# Side-chain substitutions in a minibinder against a NUDIX hydrolase

Target, a Desulfuromonadia NUDIX hydrolase or one domain of it: MTEQKQTVVVTCLIRNAAAEILLIRHFRRGWELPQGRVEAGEALTAAVHREVLEETGTLIELGPLAAVWTKICAPPATIFGFTGIYRSGELVPSEETPEVRWFSPNDALGLVTHQVNHDRLQTLLYHSGGVIQRAYQARPFTILGVCRTSGSKRENGADSF

Starting minibinder, 63 residues: MSPREREDERRMQRFLREMRRHFEELAERGLGEGMSPEAFEEWADEVLERFGARVRRYNARRR

The site centered on a target helix bearing Thr45, Ala46, His49, Arg50, Leu53 and Glu54, with Leu59 on a neighboring strand and several glutamates nearby. The binder met it with two helices and their connecting loop. All structures and outcomes here were computed, so the rankings describe predicted interface quality without support from experiment.

1. Glycine 32 to phenylalanine, in the binder's loop, ranked better than the starting design. Glycine had only grazed target Ala43, whereas the ring lay against target Ala46 and His49. Binder Leu31 traded its packing there for a backbone hydrogen bond to target Thr45, and binder Phe23 settled onto target Leu53 and Leu59. A broad nonpolar ring probably covered this helix face better, and Phe32 was carried forward.

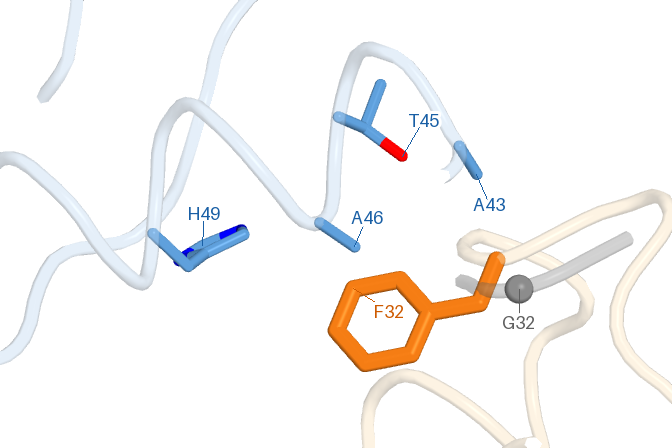
Binder glycine 32 (gray) to phenylalanine (orange), with target Ala43, Thr45, Ala46 and His49 in blue. Dashes in these pictures mark polar contacts in a single prediction; the discussion ignores those that don't recur across predictions.

2. Tryptophan 43 to tyrosine, in the binder's second helix, ranked far worse than the best design so far. Tyrosine kept the hydrogen bond to target Glu42 and the packing against target Glu42 and Arg50, but no longer reached target Ala46. Hydrogen bonds to target Thr45 and Ile60 also disappeared. The larger indole seemed to matter for its reach, and Trp43 stayed.

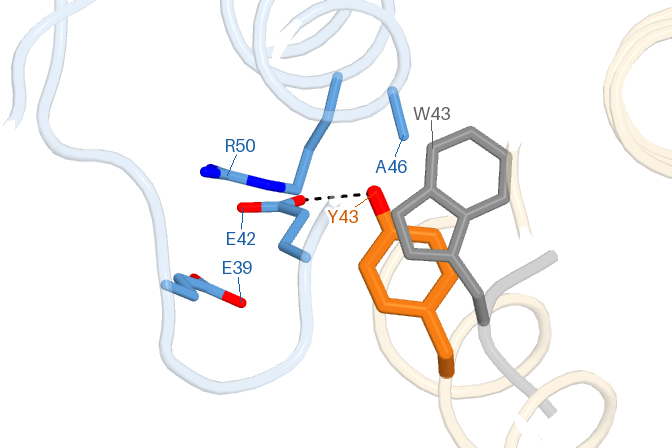
Binder tryptophan 43 to tyrosine, with target Glu39, Glu42, Ala46 and Arg50.

3. Changing the binder's phenylalanine 32 to tyrosine lowered predicted affinity. The ring still rested on target Ala46 and His49, although binder Phe23 lost touch with target Leu59. The added hydroxyl may have been costly to shield from water without a hydrogen-bond partner. Phe32 was retained.

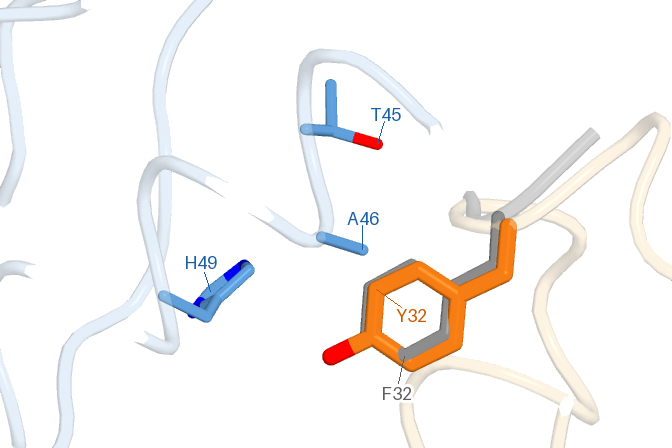
Binder phenylalanine 32 to tyrosine, beside target Thr45, Ala46 and His49.

4. Glutamate 33 to valine, at the next position in the binder's loop, left the ranking about the same. Both side chains merely brushed target Ala43, which may explain why removing the charge mattered little. Binder Phe32 extended its packing to target Thr45 without evident benefit, and the mutant was set aside.

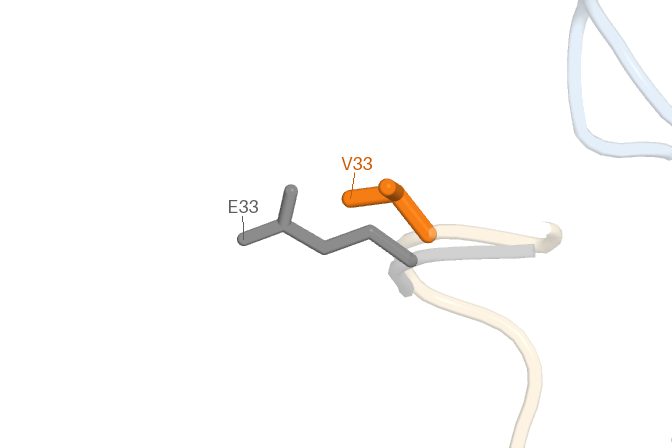
Binder glutamate 33 to valine, with no target residue close enough to draw.

5. Leucine 31 to arginine, also in the binder's loop, performed about as well in silico as the best design so far. The hydrogen bond to target Thr45 came from the backbone, so it could survive a very different side chain. Binder Phe23 gained contact with target His49, while binder Glu46 came near the similarly charged target Glu39. Leu31 remained.

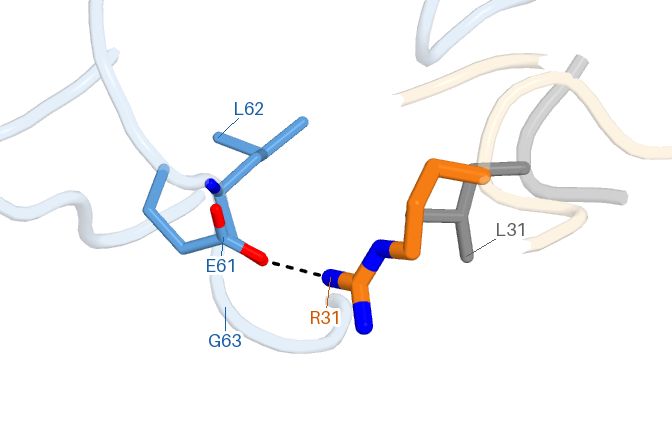
Binder leucine 31 to arginine, with target Glu61, Leu62 and Gly63.

6. Phenylalanine 51 to leucine, in the binder's second helix, was predicted to destabilize the complex greatly. The ring had spanned target Leu53 and Gly57, but leucine reached only Leu53. Binder Phe15 and Phe23 also came away from target Leu59. Glycine leaves backbone exposed for a flat ring to cover, a role the shorter, branched leucine apparently could not fill. Phe51 was kept.

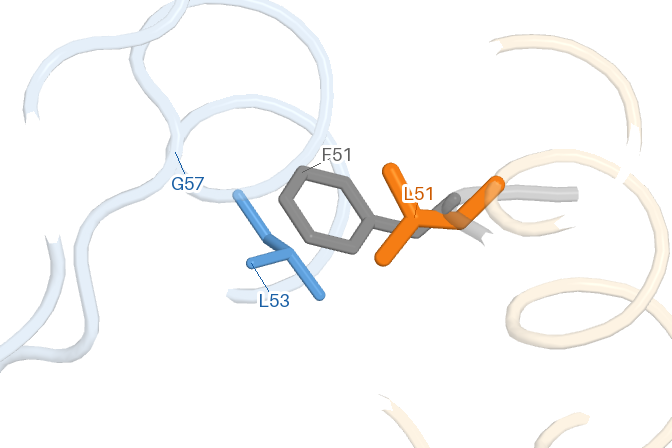
Binder phenylalanine 51 to leucine, next to target Leu53 and Gly57.

7. With valine 47 to tyrosine, one turn earlier in that helix, predicted affinity was essentially unchanged. Valine had leaned on target Arg50; tyrosine instead met target Leu53 and hydrogen-bonded to target Glu54. Binder His22 switched its hydrogen bond from target Ile60 to His49, while binder Phe23 left target Leu59 and binder Arg29 lost its salt bridge to target Glu61. Gains and losses plausibly canceled, and Val47 stayed.

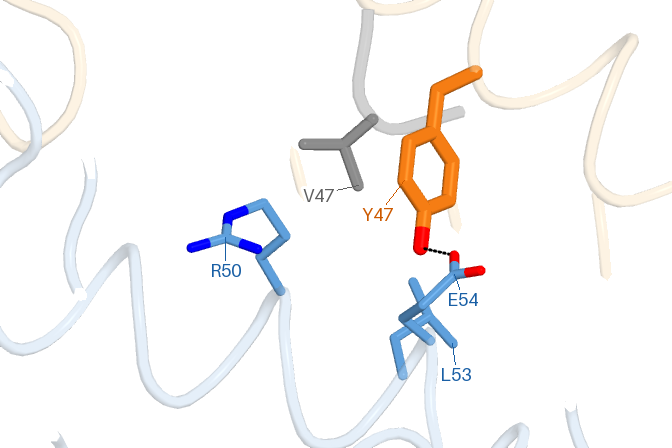
Binder valine 47 to tyrosine, with target Arg50, Leu53 and Glu54.

8. Glutamate 33 to proline, in the binder's loop, outperformed the best design so far in silico. Proline only skimmed target Ala43 and Thr45. Binder Phe32 gained packing against target Thr45, but it had done so with valine at position 33 too, so the contacts alone did not explain the result. Proline's restricted backbone may have steadied the loop. Pro33 was carried forward alongside Phe32.

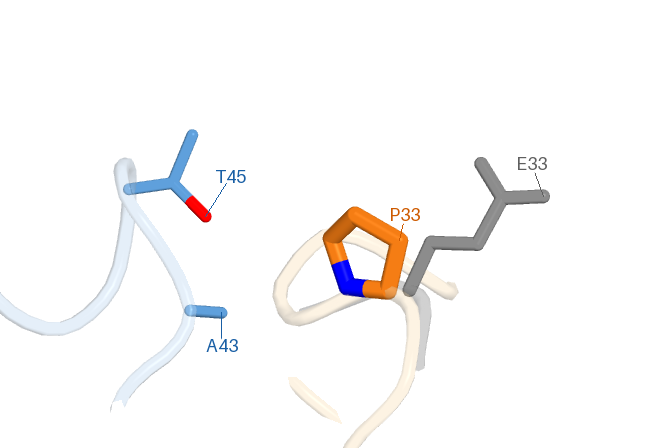
Binder glutamate 33 to proline, near target Ala43 and Thr45.

9. Leucine 26 to proline, in the binder's first helix, ranked worse. Leucine's packing against target His49 vanished, as did the salt bridges from binder Arg11 and Arg29 to target Glu90 and Glu61, although binder Phe15 gained contact with target Leu53. Proline lacks the amide hydrogen used in helical hydrogen bonding, so it may also have distorted the helix. The substitution was dropped.

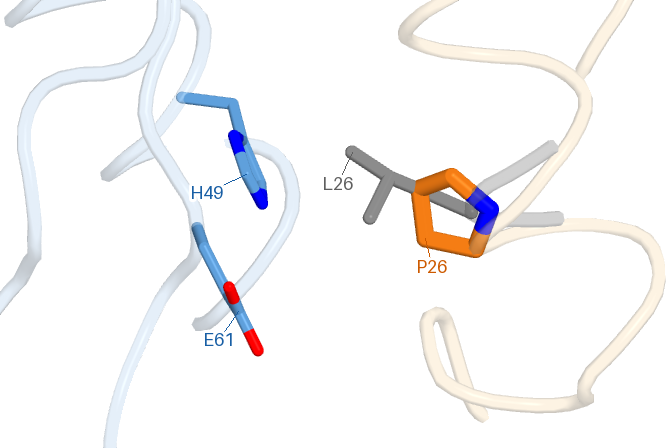
Binder leucine 26 to proline, with target His49 and Glu61.

10. Arginine 14 to alanine, also in the binder's first helix, made no appreciable difference to predicted affinity. Neither residue engaged the target consistently, and the other contacts held. Alanine suits a helix and apparently removed nothing the interface needed, but the design kept Arg14.

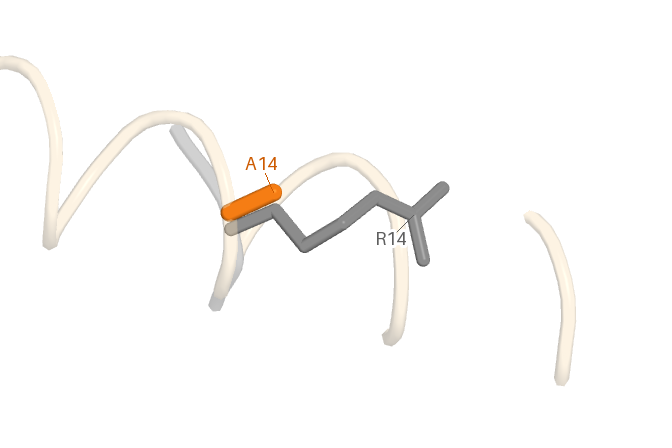
Binder arginine 14 to alanine, with no target residue near enough to show.

11. Glutamate 42 to arginine, in the binder's second helix, ranked about level with the best design so far. This position had no lasting contact with the target under either charge. The salt bridge between binder Arg11 and target Glu90 was lost, suggesting that it contributed little. The mutant was not adopted.

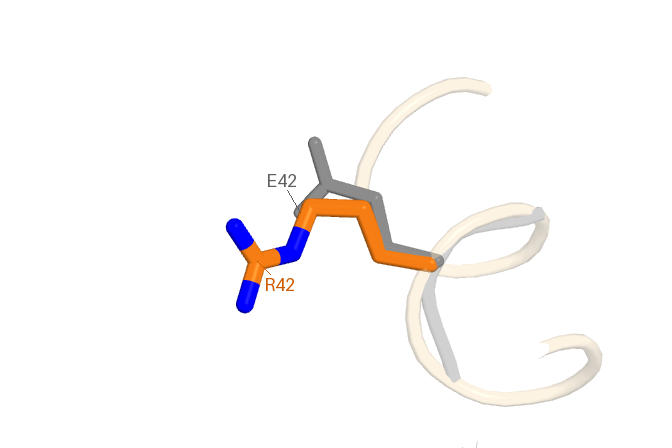
Binder glutamate 42 to arginine, with no target residue within drawing range.

12. Proline 33 to histidine in the binder's loop, together with phenylalanine 51 to valine in its second helix, gave far lower predicted affinity. His33 only grazed target Ala43. Val51 touched target Leu53 and Glu54 but left target Gly57 uncovered, and binder Phe23 parted from target Leu59. This echoed the leucine mutant at position 51, although losing the proline could also have contributed. Neither substitution was kept.

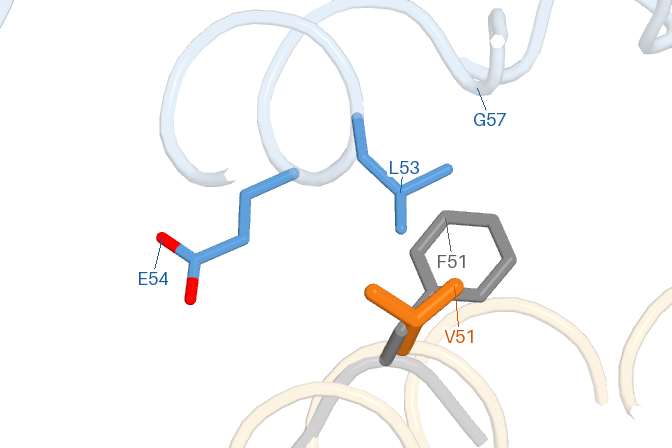
Binder phenylalanine 51 to valine, with target Leu53, Glu54 and Gly57.

13. Glutamate 25 to arginine, in the binder's first helix, was predicted to leave the complex about as stable as before. Glu25 had no persistent target partner in the best design so far, and arginine found none either. That probably explained the tolerance for reversed charge, and Glu25 remained.

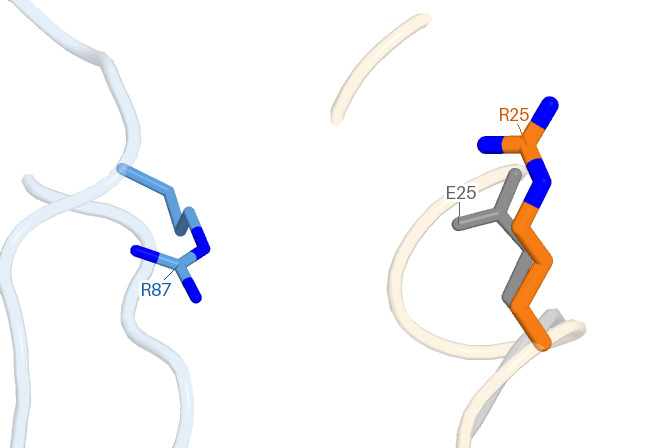
Binder glutamate 25 to arginine, near target Arg87.

14. Methionine 12 to leucine and methionine 19 to alanine, both in the binder's first helix, together raised predicted affinity. Position 12 made no regular target contact before or after. Met19 had touched target Leu53 and Leu59, while Ala19 kept only Leu59. Meanwhile binder Phe15 gained packing against target Leu53, and binder Trp43 against target Arg50. The smaller residue may have let the aromatic side chains settle closer, but neither substitution was tested alone. Both were carried forward.

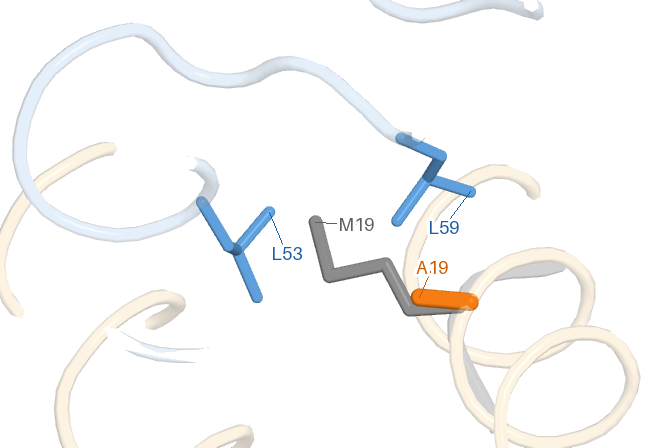
Binder methionine 19 to alanine, beside target Leu53 and Leu59.

15. Phenylalanine 32 to proline in the binder's loop, paired with valine 47 to glutamate in its second helix, underperformed by a wide margin in silico. Packing against target Thr45, Ala46 and His49 gave way to glancing contact with Ala43 and Thr45. Glu47 still lay against target Arg50 but brought negative charge near target Glu54. The binder shifted, losing its hydrogen bond to target Thr45 and the salt bridge from its Arg57 to target Glu95. Lost packing, repulsion or both could have been responsible, and the pair was discarded.

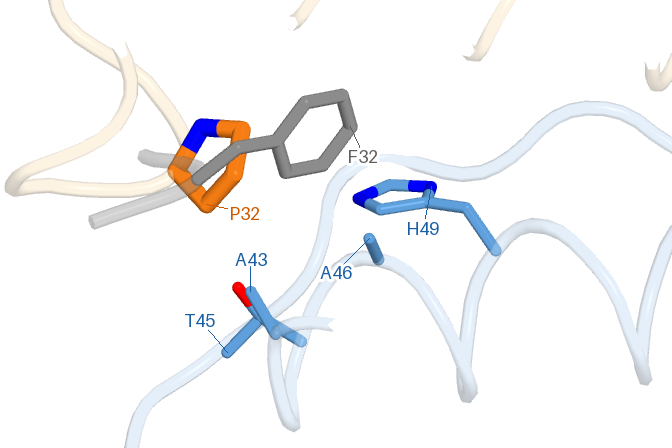
Binder phenylalanine 32 to proline, with target Ala43, Thr45, Ala46 and His49.

16. Methionine 35 to tryptophan, in the binder's loop, ranked far worse. Methionine had rested on target Ala43, but the mutant could not be placed reliably on the target, so its contacts were unknown. A rigid indole may have been too bulky for a spot that accommodated a flexible chain. Met35 stayed.

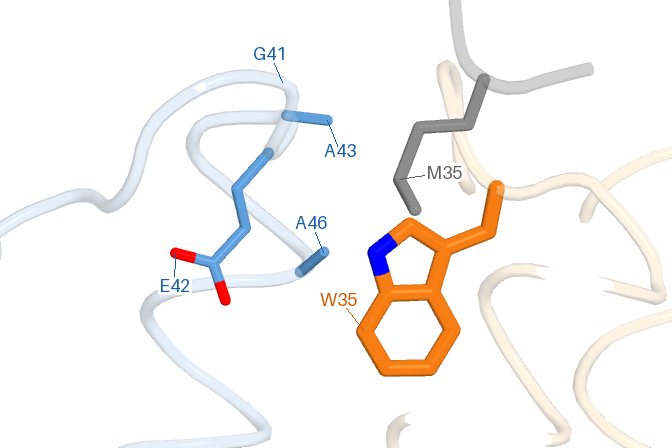
Binder methionine 35 to tryptophan, overlaid on the earlier design's pose, with target Gly41, Glu42, Ala43 and Ala46.

17. Phenylalanine 32 to tryptophan in the binder's loop, combined with tryptophan 43 to asparagine in its second helix, was predicted to destabilize the complex severely. Trp32 held onto target Ala46 and His49 but not Thr45. Asn43 kept none of the indole's contacts with target Glu42, Ala46 and Arg50. Binder Met35 also left target Ala43, and binder Phe23 left target Leu59. The result fitted the earlier sensitivity of position 43, although the two effects could not be separated. Neither substitution was retained.

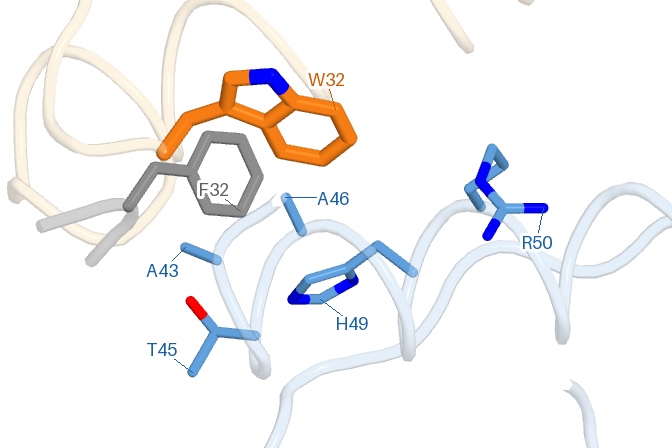
Binder phenylalanine 32 to tryptophan, with target Ala43, Thr45, Ala46, His49 and Arg50.

The best design overall was mutant 14, which carried Leu12, Ala19, Phe32 and Pro33 and ranked far better than the start, with a confidently predicted interface.

Its sequence: MSPREREDERRLQRFLREARRHFEELAERGLFPGMSPEAFEEWADEVLERFGARVRRYNARRR

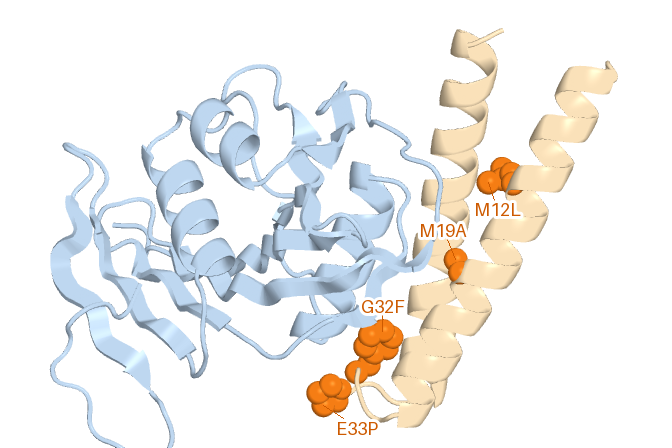
The whole final complex, with the target in pale blue, the binder in pale orange and side chains that differ from the start as orange spheres.

Against this target, the predictions favored three well-fitted aromatic side chains on the binder: Phe32 over target Thr45, Ala46 and His49, Trp43 across target Glu42, Ala46 and Arg50, and Phe51 on target Leu53 and Gly57. Even conservative replacements at these positions lowered predicted affinity. Around them, the predictions preferred binder Pro33 and the flexible Met35 in the loop, and binder Leu26 against target His49. Binder Phe15 and Phe23 covered target Leu53 and Leu59, with a small Ala19 between them that was tested only alongside Leu12.

Binder arginines paired with target Glu39, Glu54, Glu61, Glu90 and Glu95, though the bridges to Glu61 and Glu90 appeared dispensable, and charge changes at binder positions 14, 25, 31 and 42 made little difference. The predictions argued against shrinking binder residues 43 or 51, adding a hydroxyl to the ring at 32, or placing tryptophan at 35 or proline at 26. Less certainly, they also disfavored an acidic side chain beside target Glu54.